# Fitting a nanobody to the helices and loop of a STAS/SEC14 domain

How can a binder bury greasy side chains while satisfying the charges beside them? That is the problem posed by this site on a STAS/SEC14 domain-containing protein from Paraglaciecola, where methionine, leucine and phenylalanine lie among polar and charged groups.

Target sequence: MNMTKPLDDSPAHFKIRISERLIVVRTKGTWTLQTDMAYLSELGEAMHSMRGNTWAVLVDMRGWVVPETVSSSPFKLKAQLDRRNQKLECWIVDDMEQGNALLPYFQASGIVPKRFLDPTDAIAYLHHAKFVNDKVSFEQLNGLLERD

Starting nanobody: QVQLVETGGGLVQAGGSLRLSCAASGRTFSSYNMAWFRQAPGTEREFVALILRYSVTFYADSVKGRFVISRDNDKNMAYLQMNSLKSEDTAIYYCGAAATRGYENLFSPESYAYWGQGTQVTVSS

A model of the two together, with the target as the first chain:
Amino acid sequence: MNMTKPLDDSPAHFKIRISERLIVVRTKGTWTLQTDMAYLSELGEAMHSMRGNTWAVLVDMRGWVVPETVSSSPFKLKAQLDRRNQKLECWIVDDMEQGNALLPYFQASGIVPKRFLDPTDAIAYLHHAKFVNDKVSFEQLNGLLERD
Amino acid sequence: QVQLVETGGGLVQAGGSLRLSCAASGRTFSSYNMAWFRQAPGTEREFVALILRYSVTFYADSVKGRFVISRDNDKNMAYLQMNSLKSEDTAIYYCGAAATRGYENLFSPESYAYWGQGTQVTVSS
Repeated sequence: MNMTKPLDDSPAHFKIRISERLIVVRTKGTWTLQTDMAYLSELGEAMHSMRGNTWAVLVDMRGWVVPETVSSSPFKLKAQLDRRNQKLECWIVDDMEQGNALLPYFQASGIVPKRFLDPTDAIAYLHHAKFVNDKVSFEQLNGLLERD
Repeated sequence: QVQLVETGGGLVQAGGSLRLSCAASGRTFSSYNMAWFRQAPGTEREFVALILRYSVTFYADSVKGRFVISRDNDKNMAYLQMNSLKSEDTAIYYCGAAATRGYENLFSPESYAYWGQGTQVTVSS
């Protein structure tokens, strides 16, 4: 039996946190449309709070499964997010094709999500782009995600 | 409890524009997802546009590119800017508010606990 099936009683979920000009996101488990819509609502709130400055997003999507029935849903495909002043989208991924179903949401903004297999490489990239300072580690960002 | 009042309906020539407003009473407007639905005679209430609590929007295919939903949480207002109007847009337009966590049904009128009285939009050819 492979590990794509959730093996515990924890449902699919997400967490979103803000560290200065960076929206830090963790997604995991097998989503339903309800989970995805809840995520879009909270992501939209985080994006709204960033107005008036440039900002970036980091998504750790390892262990995240969005079934085709969710990712190709007419409702999901119609979602429009306000990405004004977003400069970067960085993804920590299980493999370099993860997140392909999300790419259409970025076409209007011109942002091309950048994939990283190693979280340390994603942090280094954000540091060079000046969205995290040199004292921030992946462990510290992960600690933000563990707060309630 | 929230009360909703729509304004801005009226008669307009095909190709014209109207802006509908939905005024909400209550301190927790920013906790509601807001939507516009419409109903023509002899039909069921149909989804037009949805805006989640802040800025994420969704549109019916029939209005995408012509209609723009927006909200101003400071003023407790939701808006529907309707451009390039067509005769098939003639309907009573209703704003609805949903505070539930049942997001997967937000395109269905059953998910909305609060409704305005509706405002008539008539598009003449």

Every structure and outcome here comes from computation, not experiment. Numbering runs sequentially along each chain rather than following an antibody scheme.

The nanobody's CDR2 loop initially spans the target's helical stretch from Met37 to His48 and the loop around Gln80, while CDR3 reaches Met37, Ala38, Ser41 and Phe75 of the target. Each step alters the best design so far and is compared with it.

## The rim of the interface

The first step, Ser55→Pro, gives a poorer predicted binder and is dropped. The serine only grazes the target's Gly44, Gln80 and Asp82, and the variant cannot be placed reliably. Proline restricts the backbone, which may not suit CDR2 in this particular design.

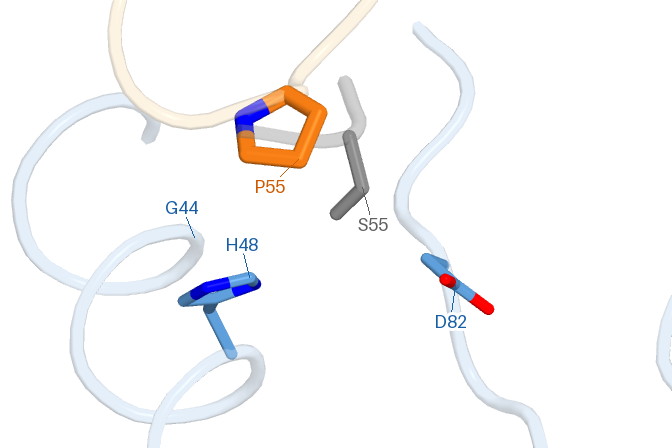
Ser55→Pro near the target's Gly44, His48 and Asp82, with the old side chain gray, the new one orange and target residues blue. In every panel, a dashed line is a polar contact in that particular model; the text follows the consensus of the predictions, so the two can differ.

With Glu104→Tyr, the nanobody is less likely to bind, by the model, so glutamate stays. It merely brushes the target's Gln34, and no dependable arrangement emerges with tyrosine. So faint a contact does not explain the loss.

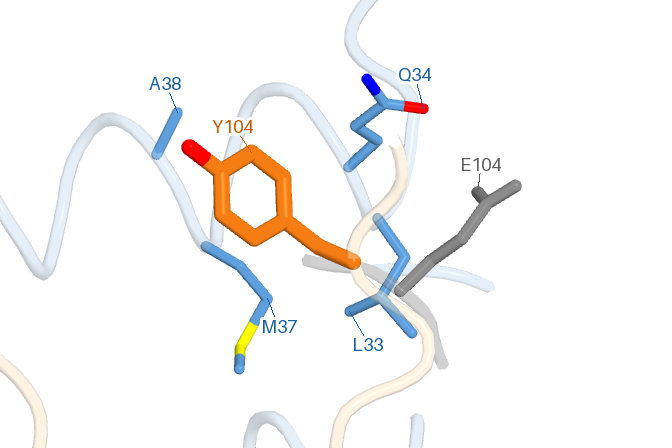
Glu104→Tyr, laid onto the earlier pose, near the target's Leu33, Gln34, Met37 and Ala38.

## CDR2 along the helix and loop

Arg53→Lys with Tyr59→His is computed to be unfavorable and is set aside. Arg53 forms a salt bridge with the target's Glu45, and Tyr59 rests against its Gln80; the variant's position is uncertain. Lysine keeps the charge without arginine's reach, but either change could be responsible.

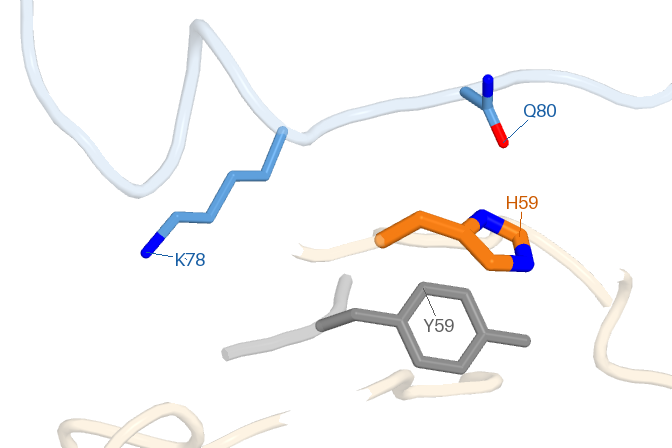
Tyr59→His beside the target's Lys78 and Gln80.

Leu52→Phe with Thr57→Ile is expected to make a stronger binder, and both are carried forward. Phe52 keeps leucine's contacts with the target's Leu40 and Ser41 and adds Met37, plausibly covering more nonpolar surface. Ile57 preserves the hydrogen bond to the target's Gln80, which joins backbone to backbone and needs no threonine hydroxyl. The credit cannot be divided.

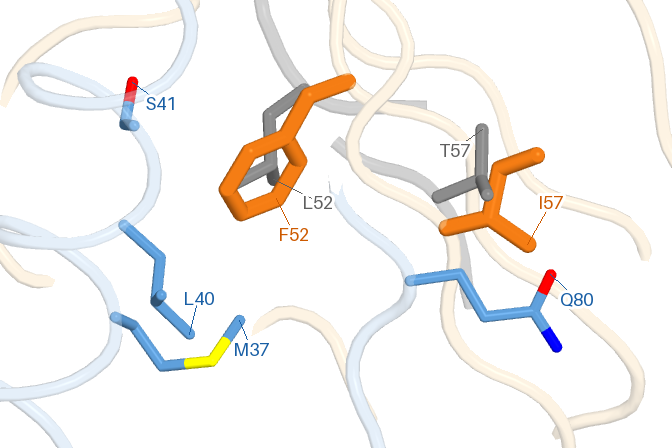
Leu52→Phe and Thr57→Ile with the target's Met37, Leu40, Ser41 and Gln80.

## Aromatic side chains around the target's Met37

Together, Phe58→Leu, Tyr103→Arg and Phe107→Gly are predicted to be severely damaging and are discarded. On the target, Phe58 covers Met37, Leu40 and Ala79; Tyr103 covers Gln34, Thr35 and Ala38; and Phe107 covers Met37 and Phe75. The variant finds no convincing fit, perhaps because so much nonpolar surface disappears at once.

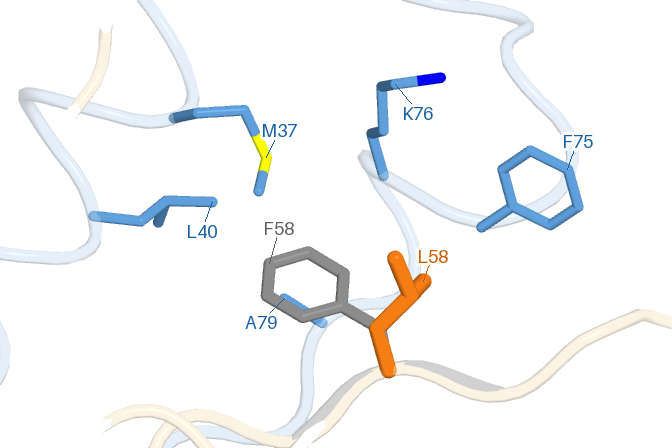
Phe58→Leu, laid onto the earlier pose, among the target's Met37, Leu40, Phe75 and Ala79.

Ser55→Pro with Tyr103→Phe is predicted to be tolerated, though without a gain it is not kept. Pro55 lightly touches the target's Gln80, Leu81 and Asp82, so proline can fit in this setting. Phe103 retains a backbone hydrogen bond to the target's Gln34, while its ring shifts toward Met37 and Ser41, still covering Ala38. The hydroxyl appears dispensable.

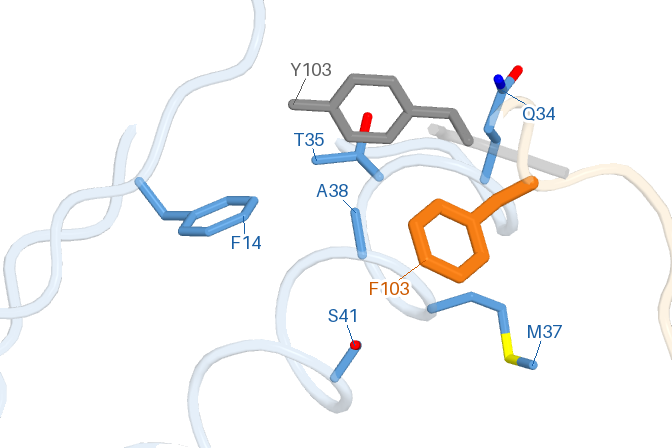
Tyr103→Phe by the target's Gln34, Thr35, Met37, Ala38 and Ser41.

Tyr59→Met leaves predicted binding about level, and tyrosine remains. Tyrosine skims the target's Pro74, Phe75 and Gln80, whereas methionine skims Lys78 and Gln80. Ile57 and Phe58 gain contact with the target's Gln80 and Lys78, respectively, while Phe107 leaves its Met37. These shifts may offset each other.

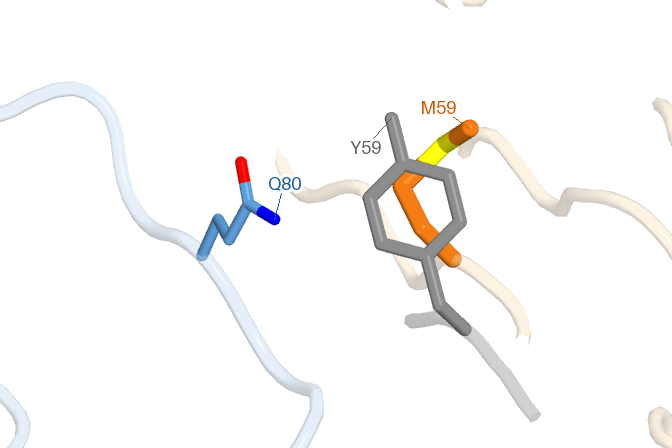
Tyr59→Met next to the target's Gln80.

Tyr103→Leu is expected to yield a weaker binder and is rejected. Tyrosine lies across the target's Gln34, Thr35 and Ala38, but the leucine variant has no well-defined placement. Given the earlier result with phenylalanine, this helical surface seems to prefer a flat ring to a branched chain.

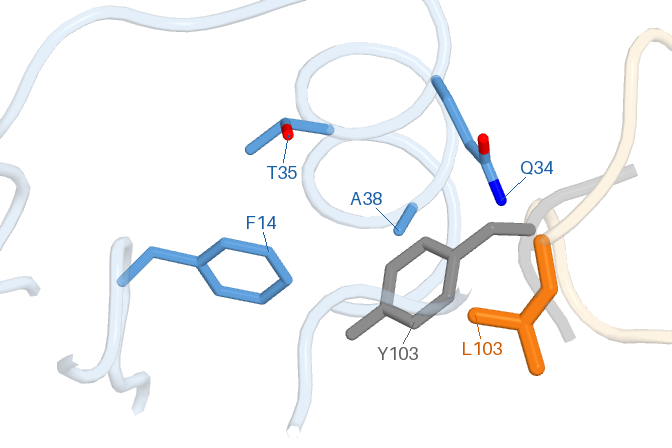
Tyr103→Leu near the target's Gln34, Thr35 and Ala38.

## CDR2 against the target's helix

The combination Leu50→Phe, Phe52→Tyr and Tyr59→Lys is far less likely to bind, by the model, and goes no further. Leu50 and Tyr59 make only glancing contacts, while Phe52 sits against the target's Met37, Leu40 and Ser41. No reliable complex results. Crowding or a buried hydroxyl could be responsible, but neither is tested alone.

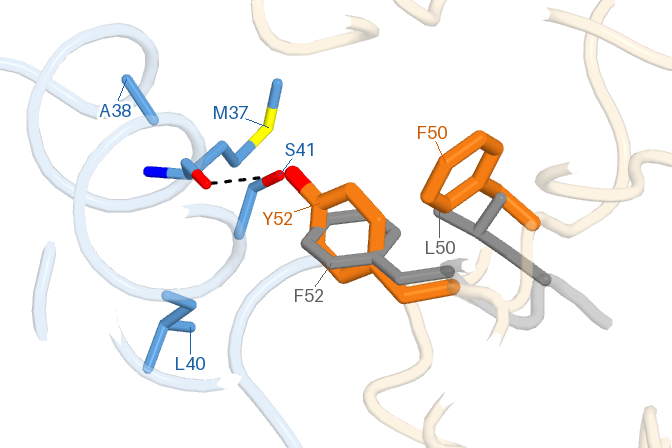
Phe52→Tyr and Leu50→Phe facing the target's Met37, Ala38, Leu40 and Ser41.

Arg53→Val with Tyr54→Asn makes a much poorer predicted binder and is abandoned. Valine cannot form arginine's salt bridge to the target's Glu45, and asparagine lacks the ring that leans on its Glu45 and His48. Either loss may explain why the variant cannot be positioned with confidence.

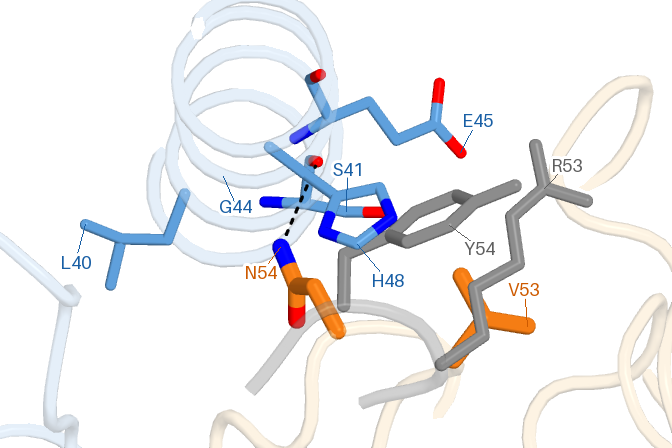
Tyr54→Asn and Arg53→Val by the target's Ser41, Gly44, Glu45 and His48.

## Where CDR2 and CDR3 share the site

Ser55→Pro with Phe107→Asp is predicted to be advantageous, and both are adopted. Pro55 now meets the target's His48. Asp107 keeps contact with the target's Phe75 but gives up Met37, while the nanobody's Leu50 and Leu106 move against Phe75 and its Phe58 reaches the target's Lys78. In exchange, Phe52 leaves the target's Met37, Phe58 leaves its Leu40, and Tyr103 loses the hydrogen bond to its Gln34. Aspartate is an unlikely partner for a phenyl ring, so the gain may come from this wider resettling.

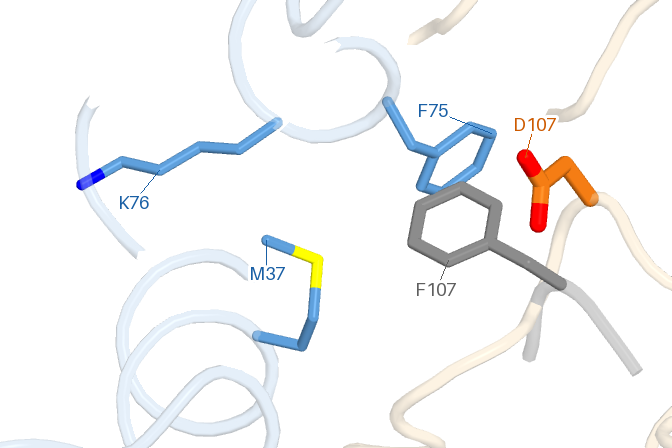
Phe107→Asp near the target's Met37, Phe75 and Lys76.

Phe52→Val with Glu104→Arg is computed to be strongly unfavorable, and neither is retained. Phe52 covers the target's Leu40 and Ser41, while Glu104 just reaches its Leu33 and Gln34. The variant's placement is unresolved. Valine may leave a cavity, although the charge reversal could also contribute.

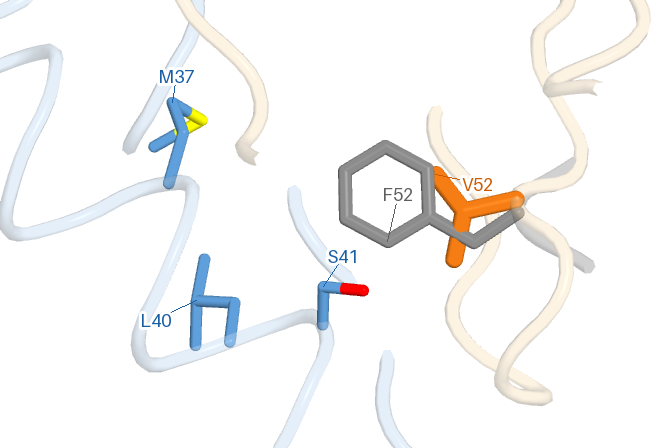
Phe52→Val, laid onto the earlier pose, opposite the target's Met37, Leu40 and Ser41.

## CDR3 beside the target's Gln34

Gly102→Asn makes the nanobody more likely to bind, by the model, and joins the best design so far. Like glycine, asparagine scarcely contacts the target's Gln34, but its neighbors Arg101 and Tyr103 gain backbone hydrogen bonds to that residue. The benefit may be indirect, with a less flexible residue shaping the loop.

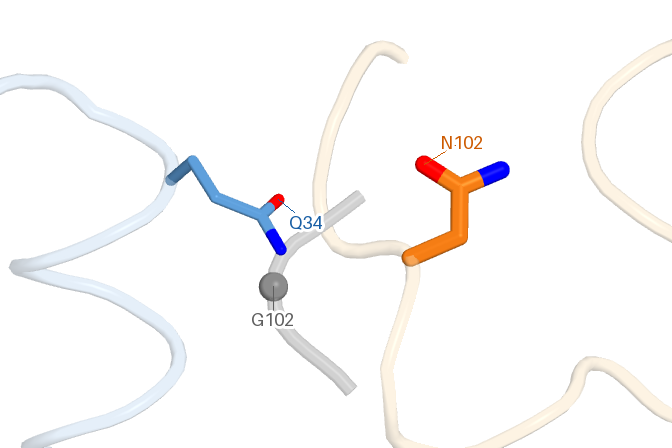
Gly102→Asn near the target's Gln34, with the old binder laid onto the new pose.

Ala98→Ile, Arg101→Asn and Tyr103→Phe together give a better predicted binder, and all are kept. Position 98 makes no lasting target contact before or after, and Asn101 makes none either. Phe103 still covers the target's Gln34, Met37, Ala38 and Ser41, and Leu106 gains contact with its Met37. The backbone bonds to the target's Gln34 vanish, as does tyrosine's hydrogen bond to its Ser41. Better nonpolar packing may compensate, but no single change can claim the gain.

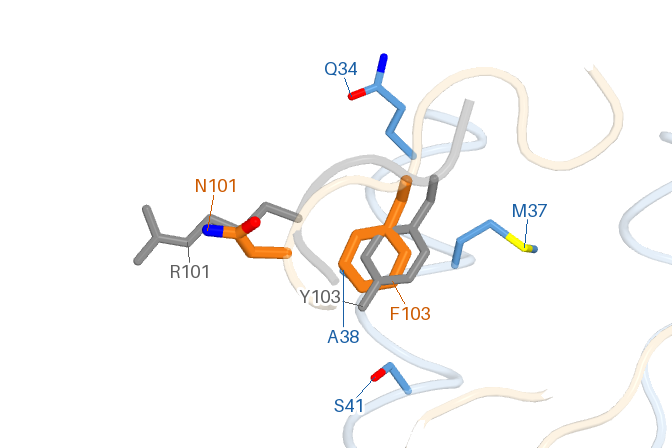
Tyr103→Phe and Arg101→Asn by the target's Gln34, Met37, Ala38 and Ser41.

## The rings of CDR2

Tyr54→Thr with Phe58→Met is expected to make a far weaker binder and is not taken up. Thr54 still meets the target's Glu45 and His48, and Met58 still meets its Met37, Phe75, Lys78 and Ala79. Leu50 loses the target's Phe75, which hardly explains so large a drop. The rings may simply fill these spaces better.

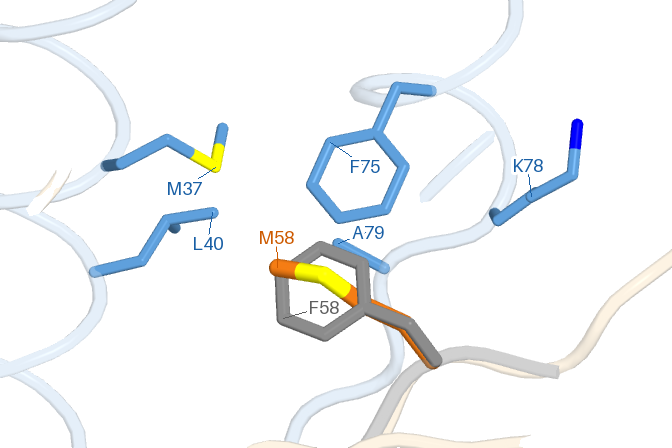
Phe58→Met among the target's Met37, Leu40, Phe75, Lys78 and Ala79.

Tyr54→Phe is computed to be roughly neutral, so tyrosine stays. Both rings lie against the target's Glu45 and His48, suggesting that the hydroxyl adds little.

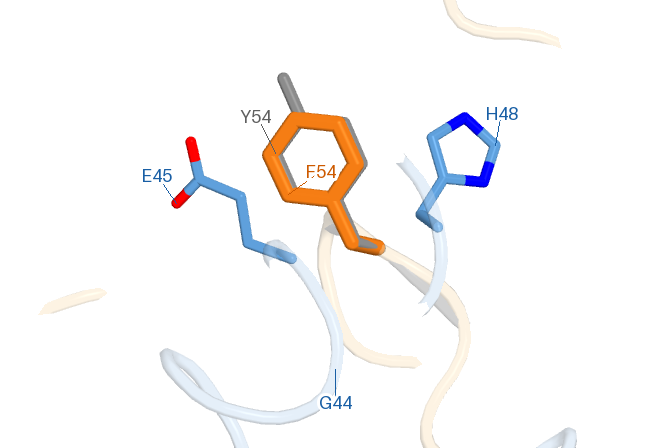
Tyr54→Phe beside the target's Gly44, Glu45 and His48.

Tyr54→Trp is predicted to be tolerated without improving matters, and it is not adopted. The larger ring meets the same Glu45 and His48 on the target, while Phe103 loses contact with its Gln34. There seems to be room here, but no reward for filling it.

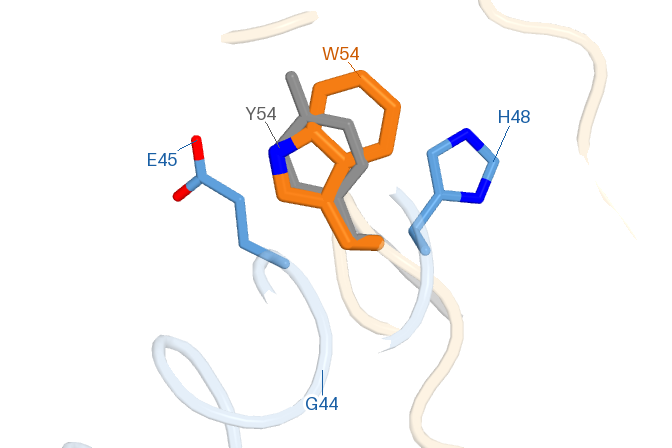
Tyr54→Trp beside the target's Gly44, Glu45 and His48.

## What this target wants

The best design overall carries Leu52→Phe, Ser55→Pro, Thr57→Ile, Ala98→Ile, Arg101→Asn, Gly102→Asn, Tyr103→Phe and Phe107→Asp. It is a far better predicted binder than the start, with a confidently modelled interface.

Final nanobody: QVQLVETGGGLVQAGGSLRLSCAASGRTFSSYNMAWFRQAPGTEREFVALIFRYPVIFYADSVKGRFVISRDNDKNMAYLQMNSLKSEDTAIYYCGAIATNNFENLDSPESYAYWGQGTQVTVSS

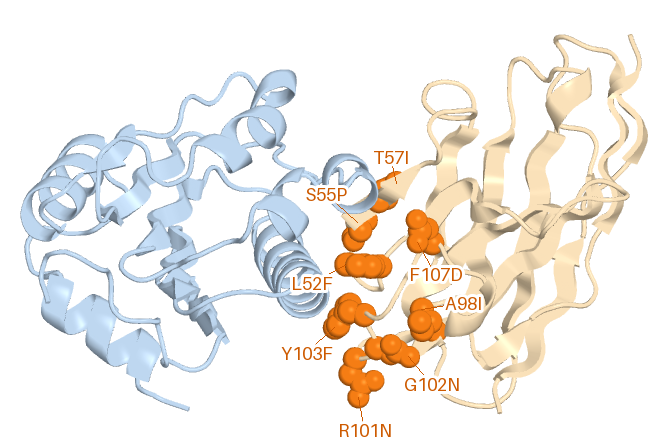
The whole final complex, with the target pale blue, the binder pale orange and side chains that differ from the start as orange spheres.

The predictions favor aromatic coverage of the target's helices: Phe52 on Leu40 and Ser41, Phe58 on Met37 and Phe75, and phenylalanine or tyrosine at binder position 103 over Ala38. At binder position 54, tyrosine, phenylalanine and tryptophan serve about equally against the target's Glu45 and His48. The nanobody's Phe47, Leu50 and Leu106 surround the target's Phe75, and its Val56 covers the target's Leu40 and Leu81.

The favored design also keeps salt bridges from Arg53 to the target's Glu45 and from Asp61 to its Lys78, plus the backbone bond from Ile57 to its Gln80, though none is tested in isolation. Asn102 appears to help indirectly, and Pro55 depends on its surroundings.

The predictions discourage leucine at binder position 103 and tyrosine at 104. They also argue against replacing Arg53 or giving up the rings at 52, 54 and 58, although that evidence comes only from combined changes.